Mutations in an antibody Fv against a T9SS type A sorting domain

The binder covers a surface of β-strands and neighbouring loops on a T9SS type A sorting domain-containing protein from Flavobacteriaceae. The strands mix hydrophobic and polar side chains with several basic ones, while the loops carry some acidic residues. Structures and binding changes alike are computed, not measured in the laboratory.

Target sequence: MKILYLTAFLLVSLWSYGQEKPTAETGPSQEIPNFKLYPNPAYSDVVYITSDYNDTKIITVYDVLGEVVLRDRISTNSLNISRLVPGVYVLQVKERHKSMTRKLVVK

Starting Fv: VH: EVQLQQSGAELVRPGALVKLSCKASGFSISSYFIHWVKQRPEQGLELIGWILALMGMIIYDPKFQDKASITADTSSNTAYLQLSSLTSEDTAVYYCARGDNDDLGYWGQGTTLTVSS VL: DIKMTQSPSSMSASLGESVTITCKASRDIGQGISWYQQKPWKSPKTLIYYGSDLADGVPSRFSGSGSGQDYSLTISSLESDDTATYYCLQDLNRISTFGSGTKLELK

Structure prediction before any mutation:
Amino acid sequence: MKILYLTAFLLVSLWSYGQEKPTAETGPSQEIPNFKLYPNPAYSDVVYITSDYNDTKIITVYDVLGEVVLRDRISTNSLNISRLVPGVYVLQVKERHKSMTRKLVVK
Amino acid sequence: EVQLQQSGAELVRPGALVKLSCKASGFSISSYFIHWVKQRPEQGLELIGWILALMGMIIYDPKFQDKASITADTSSNTAYLQLSSLTSEDTAVYYCARGDNDDLGYWGQGTTLTVSS
Amino acid sequence: DIKMTQSPSSMSASLGESVTITCKASRDIGQGISWYQQKPWKSPKTLIYYGSDLADGVPSRFSGSGSGQDYSLTISSLESDDTATYYCLQDLNRISTFGSGTKLELK
Repeated sequence: MKILYLTAFLLVSLWSYGQEKPTAETGPSQEIPNFKLYPNPAYSDVVYITSDYNDTKIITVYDVLGEVVLRDRISTNSLNISRLVPGVYVLQVKERHKSMTRKLVVK
Repeated sequence: EVQLQQSGAELVRPGALVKLSCKASGFSISSYFIHWVKQRPEQGLELIGWILALMGMIIYDPKFQDKASITADTSSNTAYLQLSSLTSEDTAVYYCARGDNDDLGYWGQGTTLTVSS
Repeated sequence: DIKMTQSPSSMSASLGESVTITCKASRDIGQGISWYQQKPWKSPKTLIYYGSDLADGVPSRFSGSGSGQDYSLTISSLESDDTATYYCLQDLNRISTFGSGTKLELK
């Protein structure tokens, strides 16, 4: 019983340590607090963009040539990416006068 | 606090080469577009080009493609503008600015370059 | 390459008046326009981004409007501090383009 507890605790600890939980990224005071973009890579027509604010966001997506391929204002946390072909993109978000930049991979 | 601190004024002779610097604080320059903008005396603003180090992207306005070289050093959090074969037409104030989703939200103080014989 | 035609090149107006500065793009730029104020010996300052959104700390007497190819900056209730040069910027393509500037002086 106690040996099984110790084994289960170690396995749970290893499982928790090896499992990268979705944590909000915190950055400098000029960045969006606890910003998340998921899934990345994206395999479907929608990605989710969340933060501590969860407020209206301005989204700009650039291709690797620097051209704007998607620009939108969203009031929800979902971004429709159906017009993006598979590839690598730069995603910029502005929310509450703060900004965040991420690489977006579309599959 | 986001800041862009540019190098000091330069007085150089025609034909010389100069390298201007733009040190960022409060953010990583690798994750944002860093623009270089030229303004000749009593003239408007001209984009020279930009760098996004995250993606290894560097773009020049064709007008400056043979004049300017834009680089960044992420370890020192500093962007650079190198200008070659200087002439009197290169006498200007040069700004760096952080691209911030559809605008140039943060500007350096500018570096005055004077090209004089 | 997108050309921005800004007008007028200069103007004078009285305290308390409203003025409008225009930029015409050579093609549809959607909401990919921003407006800047530059005072002598100073760096430019963002007034408006994403077509009509006020930058942080900018008074609401500044407003941006327009769509397609035709865009305006309106400054209502002019104050002496508004003496400056104003620029539009398009940021749709890989190479952003400034308008030629409008110098505003108060009588």

Numbering runs sequentially along each chain and follows no antibody scheme. Binder residues are marked VH or VL; unmarked residues belong to the target. Each variant is made from, and compared with, the reference, which is the best design so far.

Variant 1. VH G99L replaces a CDR-H3 glycine that only grazes Q92. With this mutation adopted, the target is predicted to be held more tightly, and the variant becomes the reference. The leucine brushes both Y62 and Q92, while hydrogen bonds from VH R98 to S99 and from VH N101 to the Q92 backbone disappear. Leucine may fill spare room or restrict the loop's flexibility, though such light contacts leave the reason uncertain.

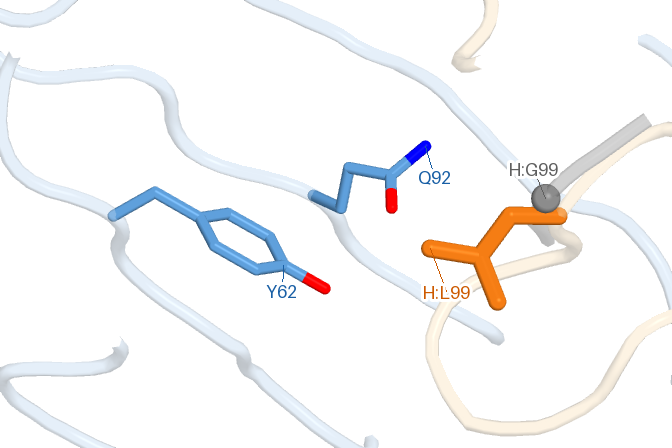
VH G99L beside Y62 and Q92, with the old side chain gray, the new one orange and target residues blue. Each close-up shows one of several predicted models, with close polar atoms joined by dashes; some don't hold up in repeat predictions, and the text doesn't count them.

Variant 2. VH S31D, VH Y32R and VL R94K are made together. In CDR-H1, the serine's backbone hydrogen-bonds to T101, and the tyrosine rests on S99 and bonds to its backbone. The CDR-L3 arginine lies against G66 and E67 and bonds to the L65 backbone. Carrying all three, the binder is expected to attach more firmly, and they are kept. In a shifted pose, VH D31 retains the T101 bond, VH R32 bonds to both the backbone and side chain of S99, and VL K94 keeps the packing without the L65 bond. The extra bond to S99 may help, but no mutation is isolated here.

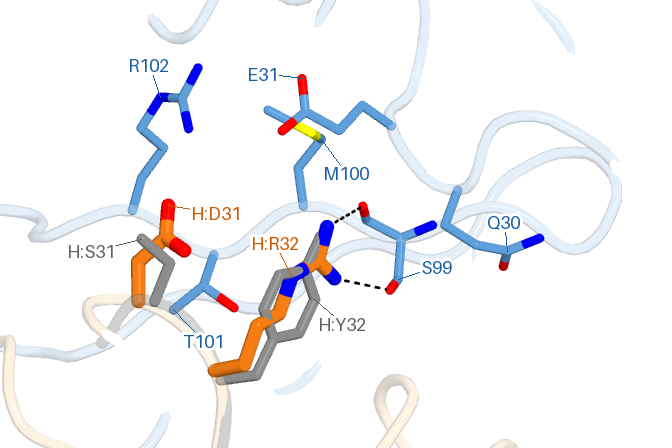
VH Y32R and VH S31D near Q30, E31 and S99 to R102, with the old binder overlaid on the new pose.

Variant 3. VH D31N, VH D103R and VL D53E replace three aspartates: the first bonds to T101 through its backbone, and the others form salt bridges with K94 and R73, respectively. The modelled complex binds far less tightly than the reference, which stands. The T101 and R73 contacts survive, but VH R103 places a positive charge beside K94. The pose moves, and VH D100 loses its backbone bond to K94. Turning attraction into repulsion is the likeliest cause, although the other mutations may contribute.

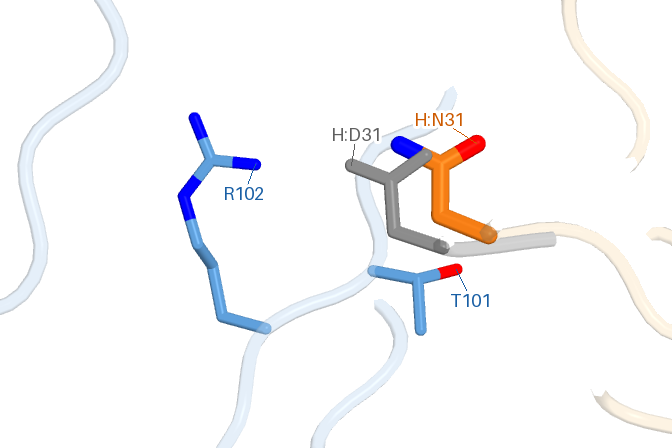
VH D31N beside T101 and R102.

Variant 4. VL K94R reverts the lysine lying against G66 and E67. Once it is made, the predicted interaction is about the same, and the reference keeps lysine. Arginine packs similarly and adds a backbone bond to E67, while VL D91 loses its backbone bond to R71. Either basic residue seems to suit this acidic spot, which suggests that the gain in variant 2 comes from the CDR-H1 pair.

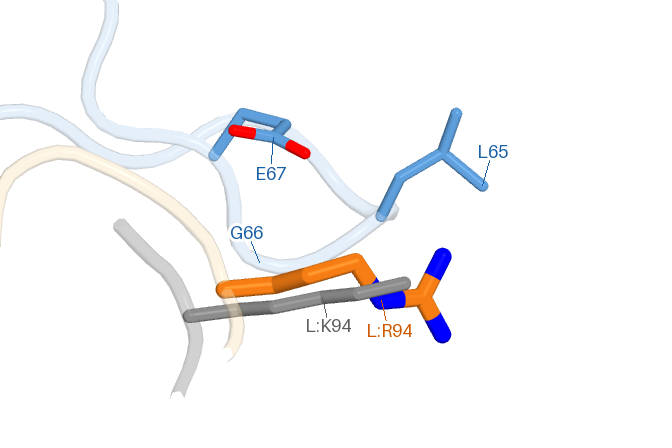
VL K94R beside L65, G66 and E67.

Variant 5. VL D56N neutralizes a CDR-L2 aspartate resting on H97. This binder is a weaker predicted hit than the reference and is set aside. Asparagine still meets H97, but the pose shifts, VH D100 loses its backbone bond to K94, and VH Y106 no longer packs against Q30. The local contact does not explain the loss, which may be indirect.

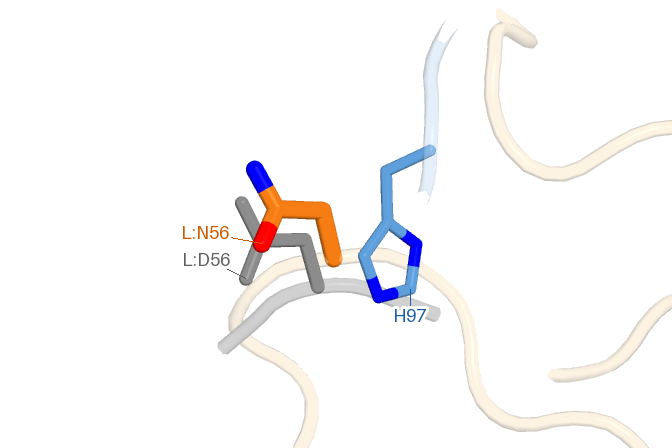
VL D56N beside H97, with the old binder overlaid on the new pose.

Variant 6. VH D31L replaces the aspartate whose backbone bonds to T101. Should it be adopted, the target is expected to be held more weakly, so aspartate stays. The backbone bond persists, and VH N101 gains packing against V93. These contacts do not account for the decline; the site may simply prefer a polar side chain.

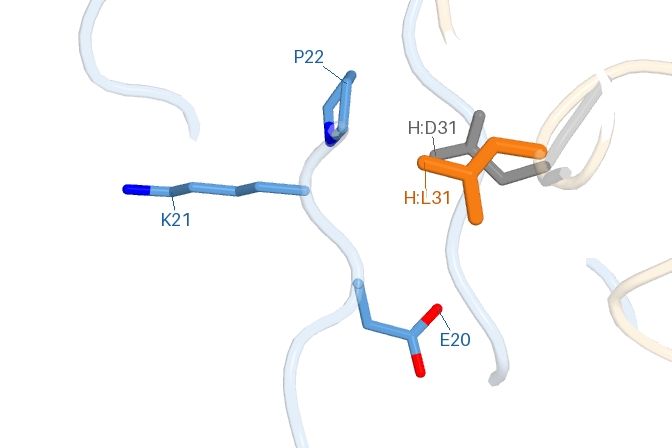
VH D31L with E20, K21 and P22, the old binder overlaid on the new pose.

Variant 7. VL A55V enlarges a CDR-L2 alanine in glancing contact with H97. Carrying valine, the binder is predicted to attach far less firmly, and alanine is retained. Valine finds no lasting target contact, the pose changes, and VH Y106 loses its packing against Q30. The branched side chain may be too bulky for this part of the loop.

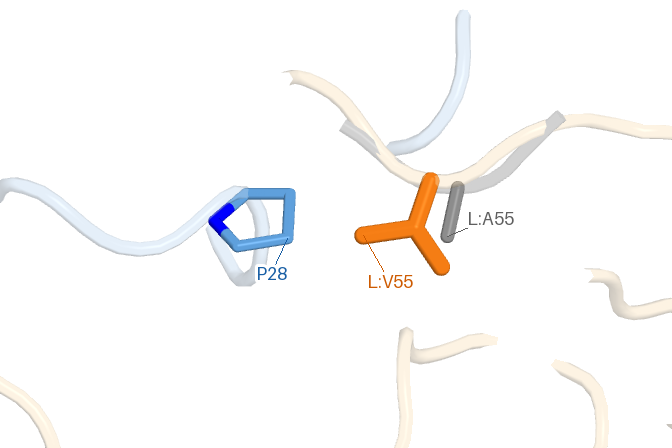
VL A55V with P28, the old binder overlaid on the new pose.

Variant 8. VH Y106R, VL L54H and VL D56T are combined. The tyrosine packs against and hydrogen-bonds to Q30, while the leucine skims H97 and the aspartate rests on it. The computed complex binds about as tightly as the reference, which is unchanged. In a shifted pose, VH R106 still bonds to Q30, and both new VL residues touch H97 lightly. VH N101 gains packing against V93, and VH D100 loses its bond to S99. Gains and losses may cancel, and a negative charge at VL 56 appears dispensable in this combination.

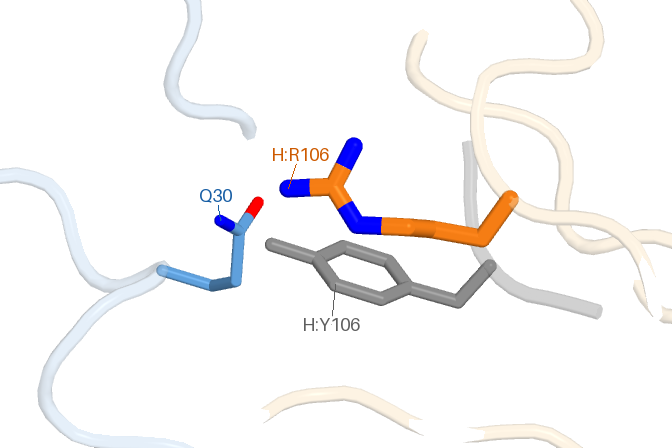
VH Y106R beside Q30.

Variant 9. VL D91A removes a CDR-L3 aspartate that holds R71 by a salt bridge and a backbone hydrogen bond. Once it is made, the predicted interaction is strengthened, and the variant becomes the reference. Alanine keeps only the backbone bond. As the pose shifts, VH N101 trades packing against Q92 for I58, and VH Y106 stops packing against Q30. VH D102 already pairs with R71 in the starting design, so a second carboxylate may cost more to desolvate than it returns.

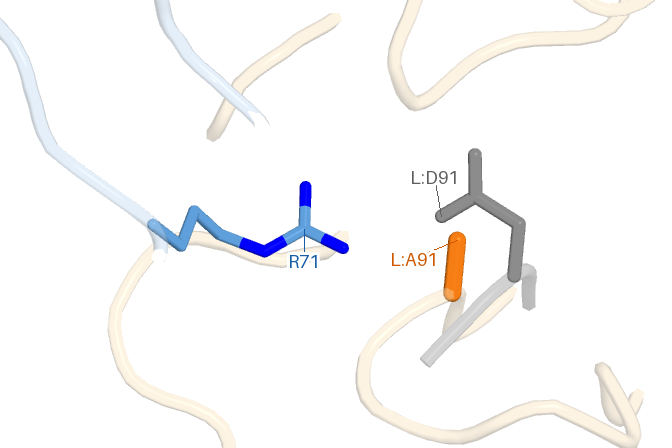
VL D91A beside R71.

Variant 10. VH W50S, VH L99F and VL L92I are introduced together. The tryptophan lies on G66, the VH leucine grazes Y62 and Q92, and the VL leucine grazes V68 and R71. This binder is a much weaker predicted hit, and none of the three is kept. VL I92 packs against V68, but neither new VH residue holds a steady target contact. The pose moves, and VH F33 loses its packing against Y62 and V90. A cavity left by tryptophan or crowding by phenylalanine could be responsible, but the effects cannot be separated.

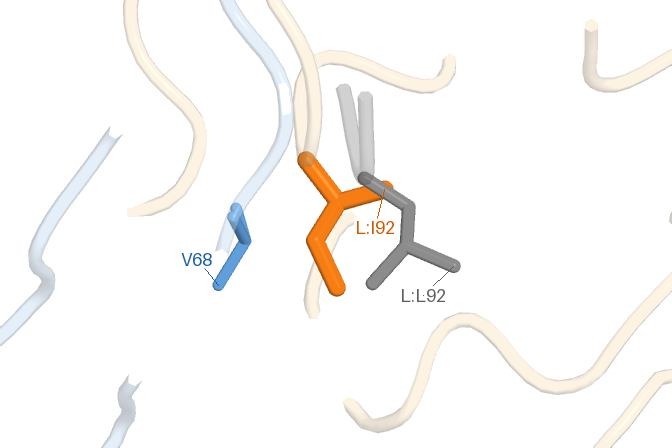
VL L92I beside V68, with the old binder overlaid on the new pose.

Variant 11. VL D53N alters the aspartate salt-bridged to R73. Should it be adopted, the target is predicted to be held more weakly, so the reference stands. Asparagine offers R73 only a hydrogen bond, and VH M57 loses its packing against V64. A neutral amide is probably a poorer partner for this arginine than a carboxylate.

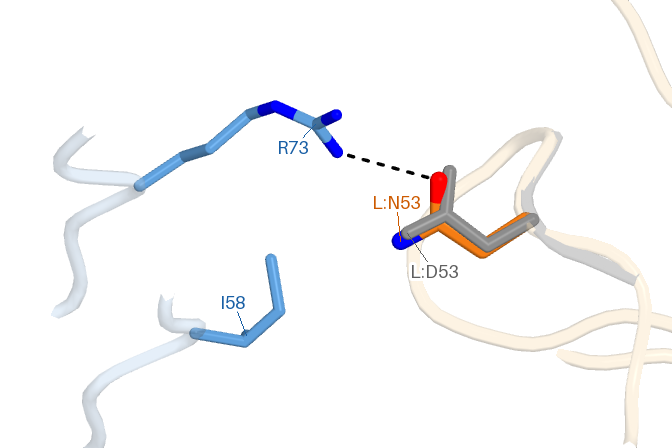
VL D53N near I58 and R73, with the old binder overlaid on the new pose.

Variant 12. VL L92P replaces the leucine that just reaches V68 and R71. Carrying proline, the binder is expected to attach more firmly, and this becomes the reference. The ring sits against T60, V68 and R71. VH L99 gains a backbone bond to Q92, VH N101 packs against Q92 again, and VL K94 bonds to the L65 backbone, although VL A91 loses its bond to R71. Proline plausibly provides compact packing while holding CDR-L3 in a suitable shape.

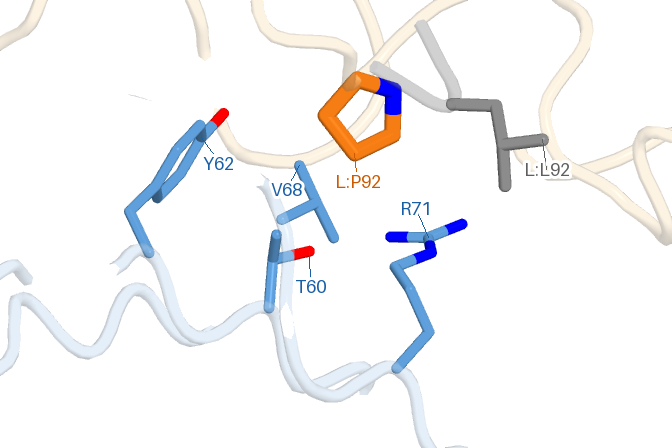
VL L92P near T60, Y62, V68 and R71, with the old binder overlaid on the new pose.

Variant 13. VH R98L replaces a CDR-H3 arginine that now forms a salt bridge with E31. The modelled complex binds far less tightly than the reference, so arginine stays. Leucine makes no stable target contact, VH R32 also loses its salt bridge to E31, and the acidic VH D31 ends up near that glutamate. Leaving E31 with a like charge in place of two basic partners probably outweighs a new salt bridge between VH D100 and K94.

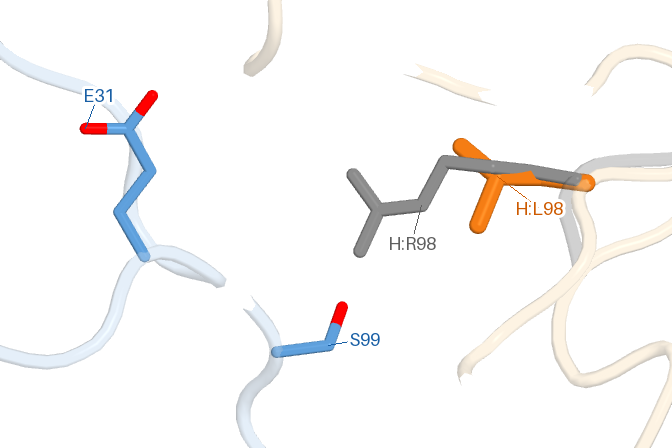
VH R98L near E31 and S99.

Variant 14. VH R98K exchanges the same partner of E31 for another basic residue. Once it is made, the predicted interaction is undermined, and the reference is retained. Lysine forms no bridge to E31 and only brushes Q30 and S99, while VH V2 and VH Y106 gain contacts with Q30. The loss is smaller than with leucine, suggesting that charge helps but that the bridge depends on arginine's reach and geometry.

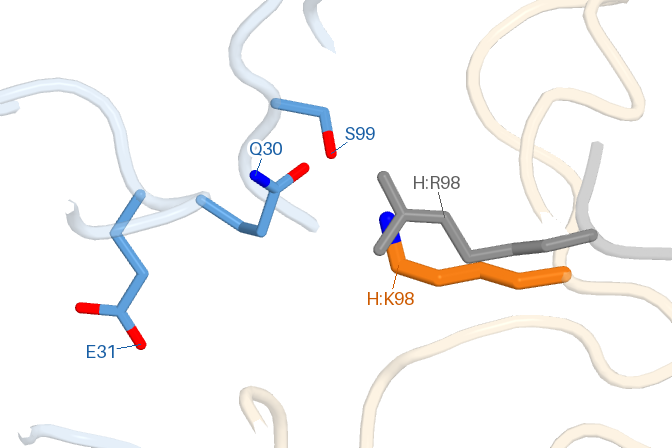
VH R98K near Q30, E31 and S99.

Variant 15. VL Y50V shortens a CDR-L2 tyrosine lying across I58, R71 and R73. The binder is predicted to be a comparable hit to the reference, which keeps tyrosine. Valine has no persistent target contact, and the backbone bonds from VH L99 to Q92 and VH D100 to K94 are lost. New packing of VH W50 against Y62, VH L52 against T101 and VH I59 against G66 may compensate.

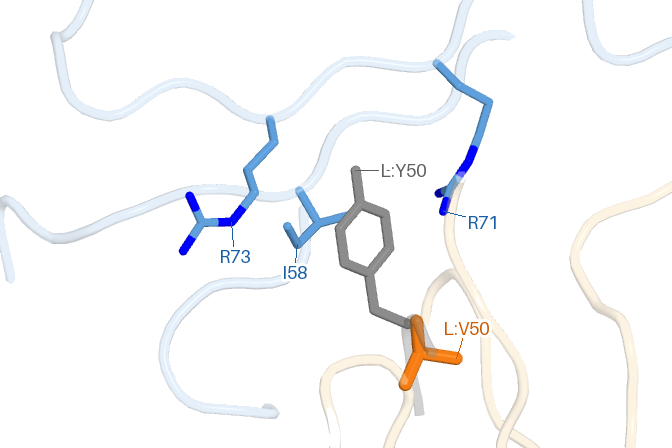
VL Y50V near I58, R71 and R73.

Variant 16. VH N101G removes an asparagine that hydrogen-bonds to T60 and the I58 backbone, bonds through its own backbone to Q92, and nestles among I58, Q92, V93 and K94. Should it be adopted, the target is expected to be held about equally tightly, and the reference stays. Glycine retains just the backbone bond to Q92, while VH L99 loses its own. The contacts do not explain why so much can be shed without a clear penalty.

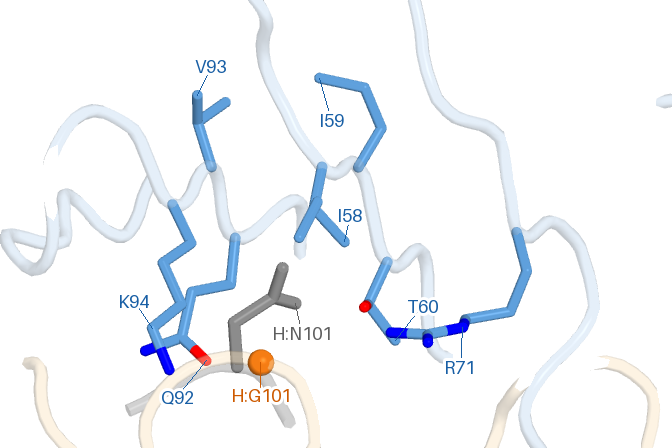
VH N101G near I58, T60, R71, Q92, V93 and K94.

The best design overall is variant 12, which carries VH S31D, VH Y32R, VH G99L, VL D91A, VL L92P and VL R94K. It is predicted to bind far better than the starting Fv, and its interface is modelled with confidence.

Final Fv: VH: EVQLQQSGAELVRPGALVKLSCKASGFSISDRFIHWVKQRPEQGLELIGWILALMGMIIYDPKFQDKASITADTSSNTAYLQLSSLTSEDTAVYYCARLDNDDLGYWGQGTTLTVSS VL: DIKMTQSPSSMSASLGESVTITCKASRDIGQGISWYQQKPWKSPKTLIYYGSDLADGVPSRFSGSGSGQDYSLTISSLESDDTATYYCLQAPNKISTFGSGTKLELK

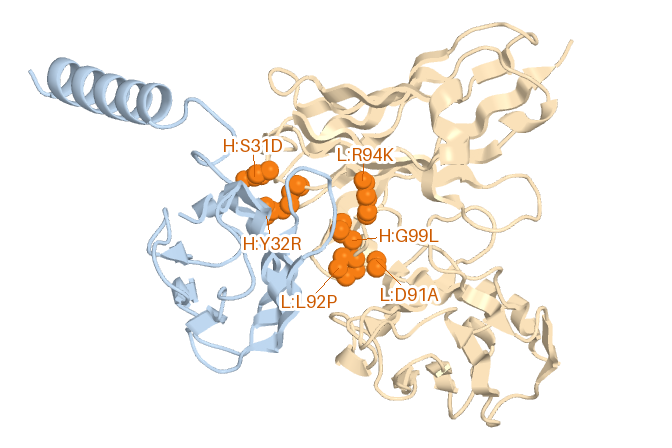
The final complex, with the target pale blue, the binder pale orange and side chains that differ from the start as orange spheres.

The predictions favor a binder that matches the target's charges at specific points. The clearest cases are arginine at VH 98, which shares E31 with VH R32, and an acid at VL 53 opposite R73. Aspartate at VH 103 pairs with K94, though it is changed only alongside other residues. At R71, VH D102 appears to be acid enough, with alanine favored over aspartate at VL 91. Either lysine or arginine serves at VL 94 near E67.

For packing, the predictions favor proline at VL 92 against T60, V68 and R71, and leucine over glycine at VH 99. VH F33, VH W50, VH L52 and VH M55 cover the patch around Y62, G66 and V90, although none is tested alone. VL Y50 and VH N101 make extensive contacts, yet each can be made smaller at little predicted cost.

The changes to avoid, on these predictions, are leucine or lysine at VH 98, valine at VL 55, leucine at VH 31, and asparagine at VL 53 or VL 56. Evidence from combined mutations also argues against placing a positive charge beside K94, or shrinking VH W50 while enlarging VH L99.